# A minibinder against a Spirochaetota acylphosphatase

The starting design was a 92-residue minibinder that laid three strands and a loop against an acylphosphatase from Spirochaetota.

Target sequence: MTAVRVRVHGRVQGVGFRYSTRYKAQELGITGWVRNEFDGTVLVEAEGNEEAIKSFVSWLKTGPPPARVESVDVQKKAPTESWRRFSVR

Starting design: MNIIYRVNVFYKDENGKLQAKSGILVFPKSVSKEERLKAVLKEVRRVAKQLKGKKLLPITANEFLEGSLIGYDVMEELGLDEEFVKELQPEN

A model of the two together, with the target as the first chain:
């Protein structure tokens, strides 16, 4: 079980990033949440098996077709095991 | 300074991949918010019609000040919920 906190920079708000992130997380069996931040970034907290999390972070570097991701900041964190699904906040 | 709206209509393509068709509207500040949102809703309907025969998924709509990367959700103000998406389906 691996957990990460990811901040996504670029043209990432107003491009359906949050919806697409939930869709991708559901495909990979990942729990957590995604949120738009007031600084123009998208913030994600995610928990899942190590391979799923690697795939998920790789996808976040691209995002949905309308997005233009410039960079991602990834922080490993201790799993909380408190989420049952992936939600949009 | 202008105010920009980005709308995205999501759908699944023939291979089951998530896709989006987008619309962008730009207004001078002198246009009222009520008039801007009316035009945005019309654009959402226009984009959705271009997706004839596809299963539509959630629609997103966000307001930006020109040059800003910070988007504000206007989906609730526009009534873009599940019921709205169902009304946009090609045939009822």
């Amino acid at each position: 079980m691996t957990a990460v906190r990811v901040r996504v920079h670029g043209r990432v708000q107003g491009v359906g990033f949050r919806y697409s992130t939930r869709y991708k997380a559901q495909e990979l069996g990942i729990t957590g949440w995604v949120r738009n931040e007031f600084d123009g970034t998208v913030l994600v907290e995610a928990e899942g098996n190590e391979e799923a999390i690697k795939s998920f972070v790789s996808w976040l570097k691209t995002g949905p077709p309308p997005a233009r991701v410039e960079s991602v900041d990834v922080q490993k964190k201790a799993p909380t095991e408190s989420w049952r699904r992936f939600s949009v906040r | 300074m202008n105010i920009i709206y980005r709308v995205n209509v999501f759908y699944k393509d023939e291979n089951g991949k998530l896709q989006a068709k987008s619309g962008i509207l730009v207004f001078p500040k002198s246009v009222s918010k009520e008039e801007r949102l009316k035009a945005v809703l019309k654009e959402v309907r226009r984009v959705a019609k271009q997706l004839k025969g596809k299963k539509l998924l959630p629609i997103t709509a966000n307001e930006f000040l020109e040059g800003s990367l910070i988007g504000y959700d206007v989906m609730e103000e526009l009534g873009l919920d599940e019921e709205f998406v169902k009304e946009l389906q090609p045939e009822n």

The binder's strands covered the target's Gln13–Gly16 loop, the helix bearing Tyr19, Ser20 and Tyr23, and nearby Pro66. The binder's loop reached target Phe38 and Asp39 and made polar links to target Gln13 and Arg18. Every structure and binding outcome here came from computation, not experiment. Each mutant was built on the best design so far, the incumbent, and compared with it.

## Tyrosine in place of Lys12, serine in place of Asp73

Predicted binding was weaker, and the starting design stayed. Binder Lys12 had hydrogen-bonded to target Tyr23, while binder Asp73 had formed a salt bridge with target Arg18. The mutant could not be placed reliably on the target. Serine cannot supply that charge pairing, a plausible cost, but the replacements were not tested separately.

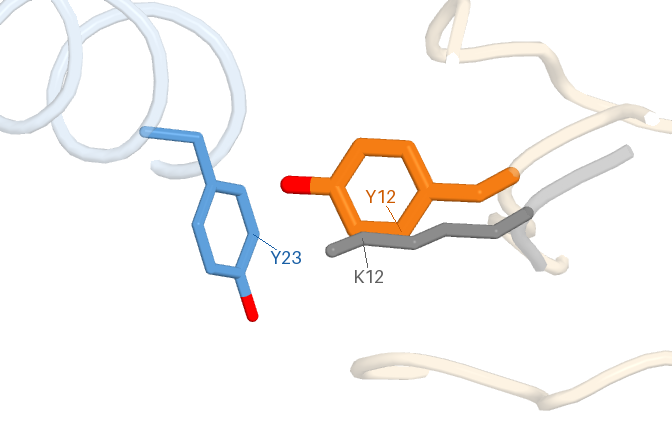
Tyrosine in place of binder Lys12 near target Tyr23, with the old side chain gray, the new one orange and the target blue. These views use one predicted model apiece and draw its polar contacts as dashes; the text counts only contacts that most of the models share.

## Threonine in place of Arg6, tryptophan in place of Ile70

This mutant was expected to be a stronger binder and became the incumbent. Binder Arg6 had held its positive charge close to target Arg11; threonine removed that pairing and hydrogen-bonded to the backbone of target Gly14. In the binder's loop, Ile70 had touched target Phe38 and Asp39, whereas the broader tryptophan lay across Asn36, Glu37 and Phe38. Relief of repulsion and wider packing could both have contributed.

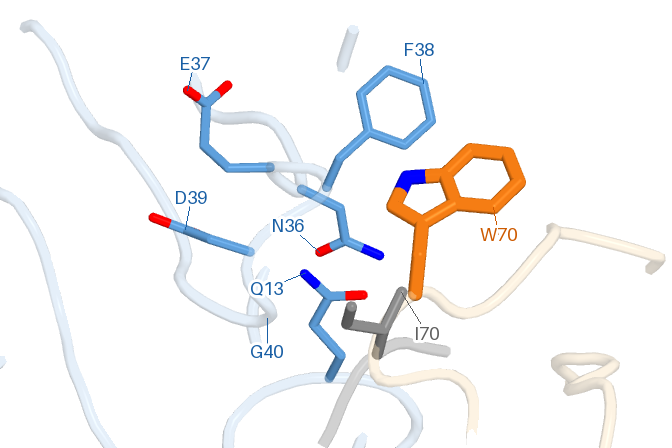
Tryptophan in place of binder Ile70, with target Gln13 and Asn36 through Gly40.

## Leucine in place of Asn8, aspartate in place of Ser22, histidine in place of Asn62

Predicted affinity decreased sharply, and none of these was kept. Binder Asn8 had hydrogen-bonded to the target's Gly14 backbone, Asn62 had rested against the same glycine, and Ser22 had only grazed target Pro66. No trustworthy arrangement emerged for the mutant. Disturbing the fit around Gly14 may have mattered, though no single replacement could be blamed.

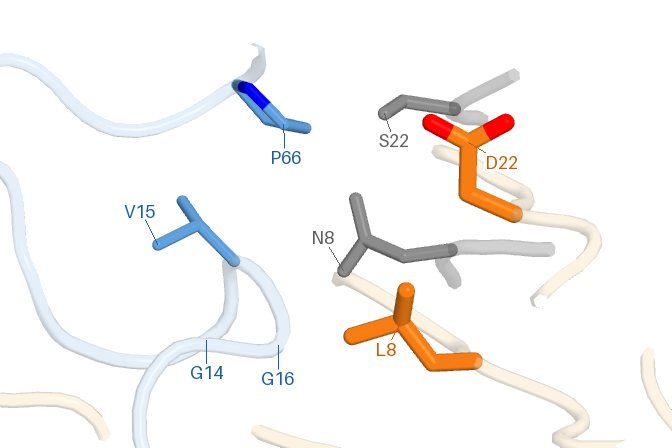
Leucine in place of binder Asn8 and aspartate in place of Ser22, with target Gly14, Val15, Gly16 and Pro66.

## Leucine in place of Asn8, methionine in place of Leu18

The predicted effect was roughly neutral, so the incumbent stood. Binder Leu8 touched target Val15 and Pro66 but lacked asparagine's hydrogen bond to Gly14, and the bonds from binder Thr6 and Lys12 also disappeared. Where binder Leu18 had met target Pro65, the longer methionine also reached Ser20, Tyr23, Trp59 and Pro64. Added packing may have offset the lost hydrogen bonds.

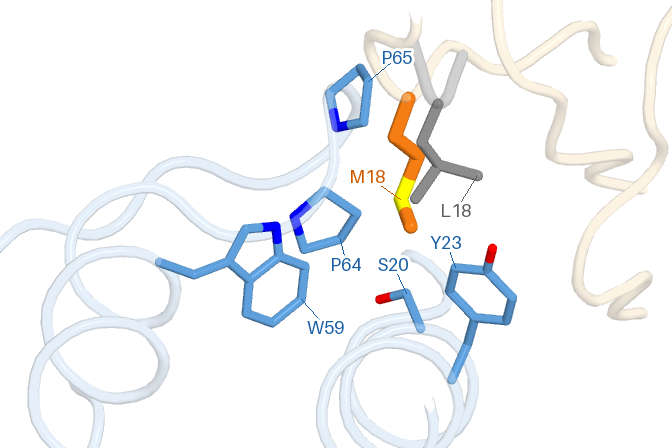
Methionine in place of binder Leu18, with target Ser20, Tyr23, Trp59, Pro64 and Pro65.

## Isoleucine in place of Trp70

By the model, this reversion was less likely to bind, and tryptophan was retained. Its ring had covered target Asn36, Glu37 and Phe38, while isoleucine merely brushed Gln13, Phe38 and Gly40. Neighbouring binder Leu69 also traded target Asp39 for Arg11. This lone replacement suggested that the large aromatic surface was useful in this background.

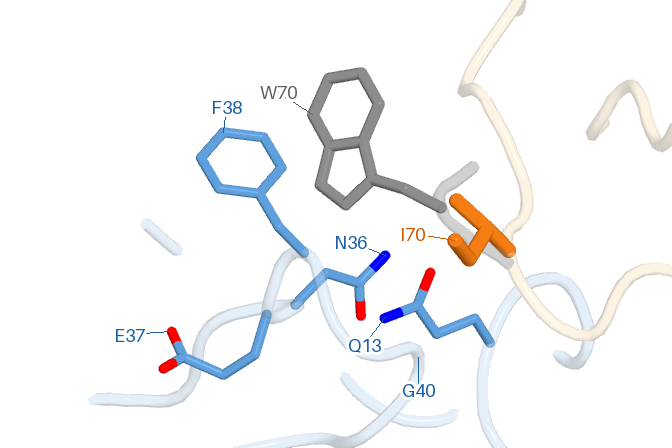
Isoleucine in place of binder Trp70, with target Gln13, Asn36, Glu37, Phe38 and Gly40.

## Methionine in place of Leu18, phenylalanine in place of Pro58, glutamine in place of Met75

Predicted affinity increased greatly, and all three replacements were carried forward. Binder Met18 exchanged leucine's contact with target Pro65 for Ser20 and Tyr23. On the binder's third strand, Pro58 had made no lasting contact, but phenylalanine settled against target Tyr19, Ser20 and Tyr23. Binder Gln75 kept methionine's contact with target Tyr19 and added a hydrogen bond to it. Fuller coverage of the helix and its tyrosines probably explained the gain, although each replacement's share remained unknown.

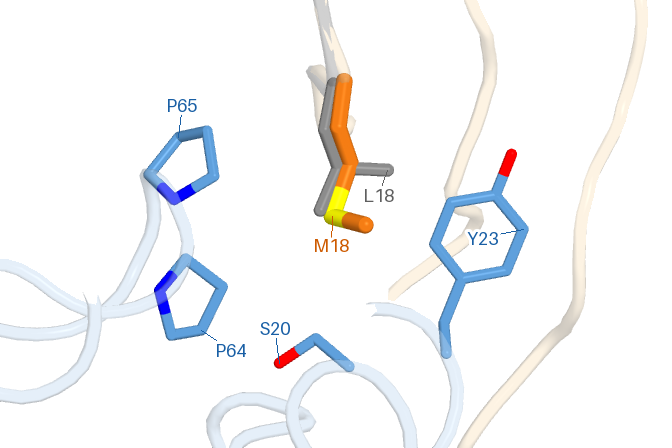
Methionine in place of binder Leu18, with target Ser20, Tyr23, Pro64 and Pro65.

## Leucine in place of Asn8

On its own, this replacement had a negative predicted effect and was dropped. Leucine met target Val15 and Pro66, but binder positions 6 and 8 both lost their hydrogen bonds to the target's Gly14 backbone. Binder Phe10 and Thr60 also parted from target Pro64 and Gly16, respectively. The loop's backbone apparently favored an amide partner over a hydrocarbon of similar size.

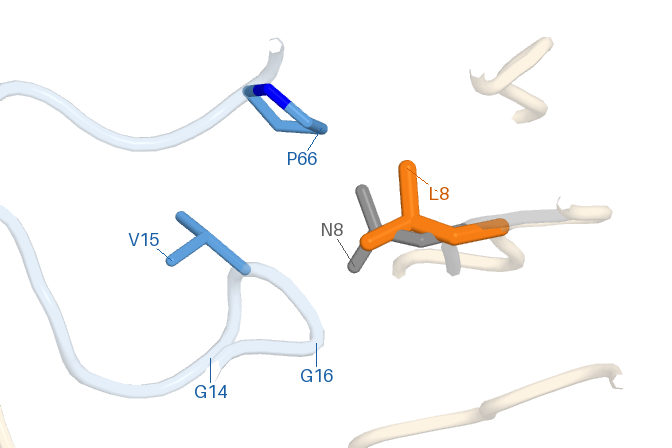
Leucine in place of binder Asn8, with target Gly14, Val15, Gly16 and Pro66.

## Arginine in place of Thr6

Restoring arginine gave an expected weaker binder, so Thr6 stayed. The hydrogen bond to target Gly14 vanished, and a positive charge again sat near target Arg11. This supported a contribution from threonine itself, without separating the value of its bond from the cost of repulsion.

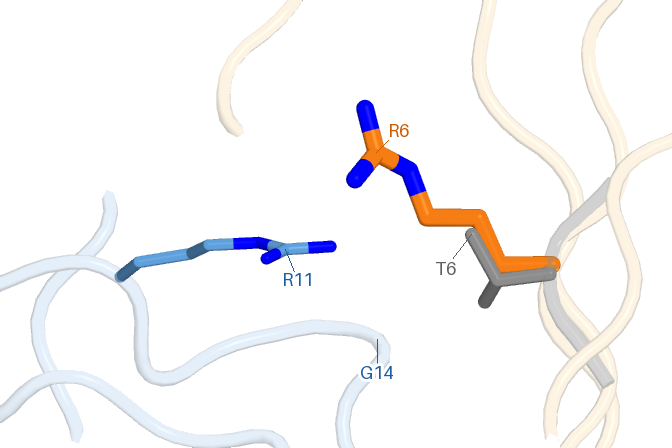
Arginine in place of binder Thr6, with target Arg11 and Gly14.

## Phenylalanine in place of Gln19, glutamine in place of Asp73

The mutant was far less likely to bind, by the model, and was discarded. Its position on the target was uncertain. Binder Gln19 had scarcely reached target Pro65, whereas Asp73 had paired with target Arg18. A neutral residue at 73 again accompanied a decline, implicating the salt bridge, but another replacement was present each time.

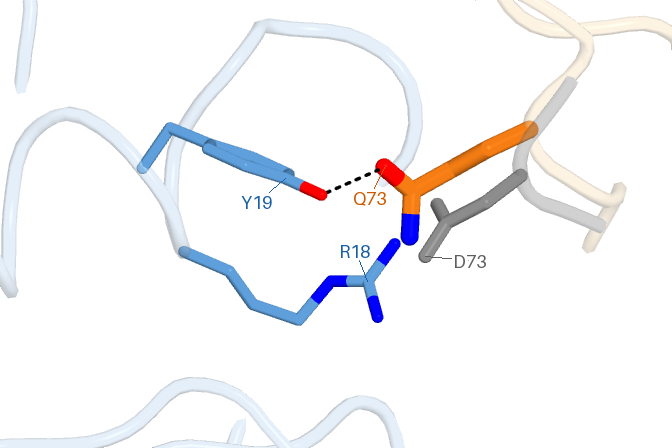
Glutamine in place of binder Asp73, with target Arg18 and Tyr19.

## Aspartate in place of Asn62, isoleucine in place of Trp70

Predicted binding was about unchanged, and the incumbent remained. Binder Asp62 lay against target Gly14 as asparagine had. Binder Ile70 kept target Phe38 but gave up Asn36 and Glu37. Since isoleucine alone had been unfavorable earlier, either aspartate compensated or tryptophan mattered less once the helix was better covered. The contacts did not settle this.

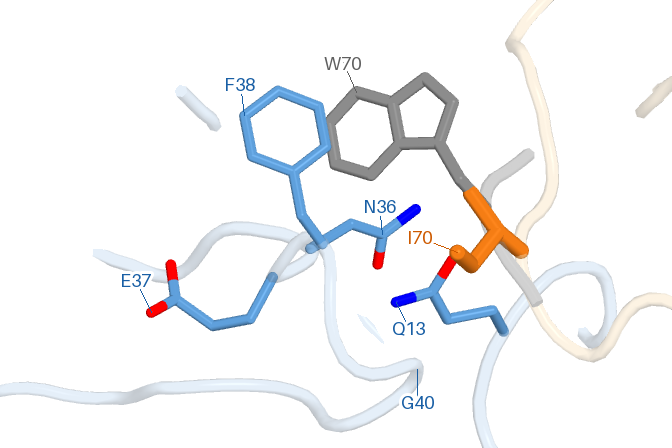
Isoleucine in place of binder Trp70, with target Gln13, Asn36, Glu37, Phe38 and Gly40.

## Glutamate in place of Tyr72

The predicted effect was positive, making this mutant the incumbent. Neither side chain at this binder loop position touched the target consistently, and the only new contact joined binder Leu69 to target Gly40. A negative charge might suit a site containing target Arg11 and Arg18, but the contacts left the gain largely unexplained.

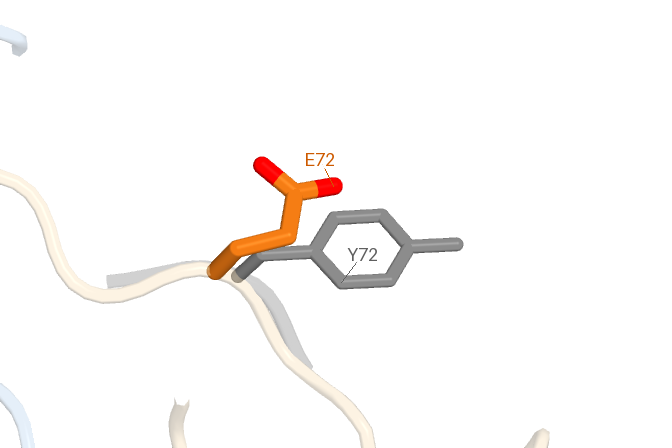
Glutamate in place of binder Tyr72, with no target residue close enough to be drawn.

## Phenylalanine in place of Gly71

Predicted affinity decreased, and glycine was kept. The backbone of binder Gly71 had hydrogen-bonded to target Gln13; phenylalanine leaned on Gln13 and Gly14 without that bond. Binder Asn8 lost its hold on target Gly14 and Val15, and binder Phe64 left Gln13. The added bulk seemed to pry apart a close fit.

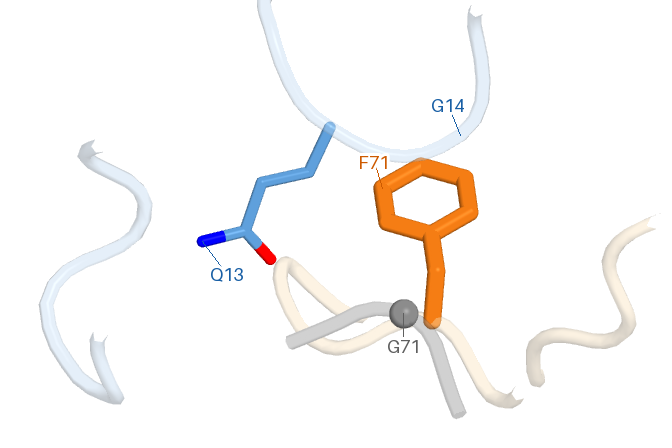
Phenylalanine in place of binder Gly71, with target Gln13 and Gly14.

## Proline in place of Gln19

This mutant was expected to be a weaker binder and was set aside. Both residues only skimmed target Pro65, so the contacts offered no explanation. Proline lacks a backbone amide hydrogen and restricts the chain's shape, which may have unsettled the binder's second strand.

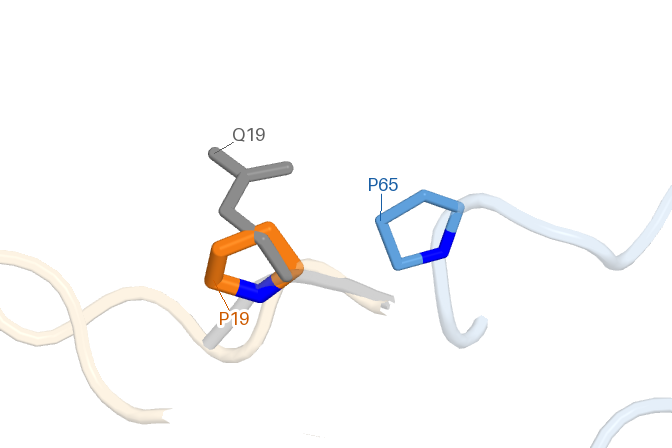
Proline in place of binder Gln19, with target Pro65.

## Leucine in place of Asn8, glutamine in place of Leu69

Predicted binding was much weaker, and neither replacement survived. Binder Leu8 again cost the hydrogen bonds from positions 6 and 8 to target Gly14. Binder Leu69 had nestled against target Asp39 and Gly40, while glutamine found no stable partner. The decline exceeded that of Leu8 alone in an earlier incumbent, suggesting that the loop's lost packing added to the cost.

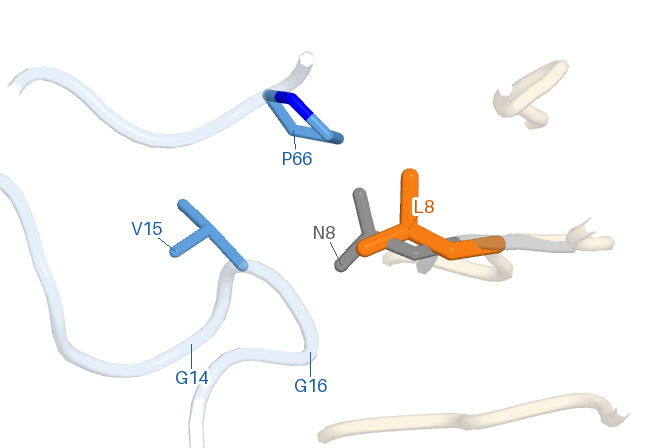
Leucine in place of binder Asn8, with target Gly14, Val15, Gly16 and Pro66.

## Aspartate in place of Gly71

The predicted effect was strongly negative, so the incumbent held. Aspartate exchanged glycine's backbone bond to target Gln13 for a hydrogen bond to the Gly14 backbone, and binder Asp73 gained one to target Tyr19. However, binder Asn8 again lost target Gly14 and Val15, and binder Phe64 lost Gln13. Aromatic and acidic side chains had caused the same losses, implying that this position had little room for either.

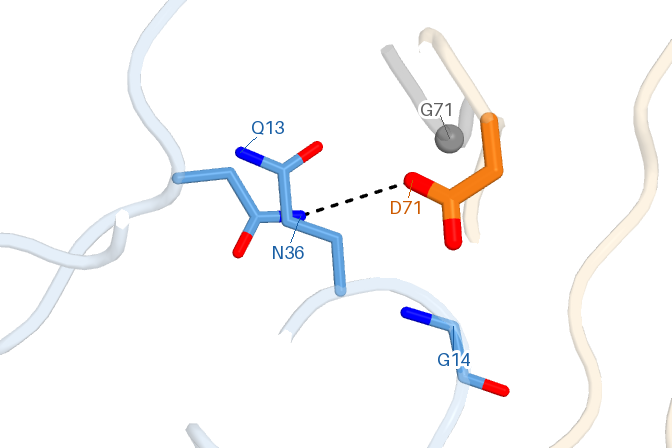
Aspartate in place of binder Gly71, with target Gln13, Gly14 and Asn36.

## Phenylalanine in place of Ala20

Predicted affinity decreased steeply, and alanine stayed. On the binder's second strand, Ala20 had fitted against target Pro66. Phenylalanine reached Pro65 as well, but binder Asn8 lost target Val15, and binder Leu69 lost target Asp39 and Gly40. The ring probably acted as a wedge, gaining local contact at the expense of the wider fit.

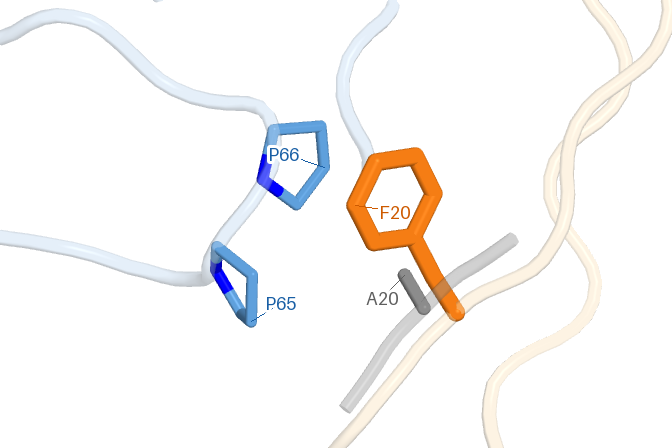
Phenylalanine in place of binder Ala20, with target Pro65 and Pro66.

## The final design and the target's preferences

The best design overall was the last incumbent: MNIIYTVNVFYKDENGKMQAKSGILVFPKSVSKEERLKAVLKEVRRVAKQLKGKKLLFITANEFLEGSLWGEDVQEELGLDEEFVKELQPEN

It carried Thr6, Met18, Phe58, Trp70, Glu72 and Gln75. Its interface was modelled with confidence, and it was expected to be a far stronger binder than the starting design.

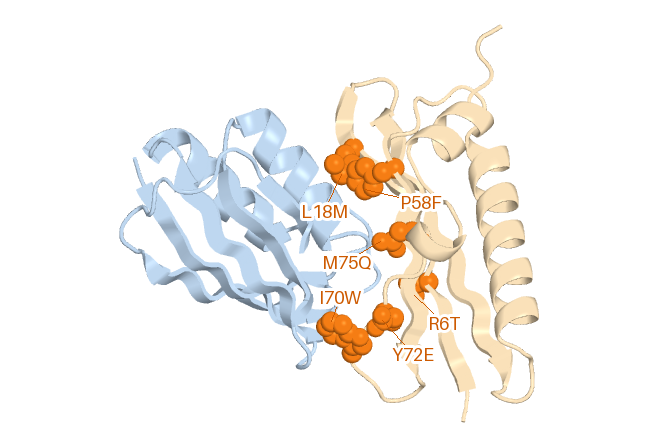
The final complex, with the target pale blue, the binder pale orange and side chains that differ from the start as orange spheres.

At the target's Gln13–Gly16 loop, the predictions favored compact hydrogen-bonding partners: binder Thr6 and Asn8 for the Gly14 backbone, and Gly71 for Gln13. Along the target's Tyr19–Tyr23 helix face, they favored binder Met18, Phe58 and Gln75 as a group, combining flexible and aromatic packing with a hydrogen bond. Across target Asn36–Gly40, hydrophobic binder Leu69 and Trp70 appeared useful, though tryptophan's advantage was not evident in every setting. Acidic residues suited the binder's loop, with Asp73 facing target Arg18 and Glu72 helping for unclear reasons.

The predictions disfavored arginine at binder position 6 beside target Arg11, leucine at 8, proline at 19, and larger side chains at 20 or 71. New contacts generally did not pay when they displaced the binder's hydrogen bonds to the target's Gly14 backbone.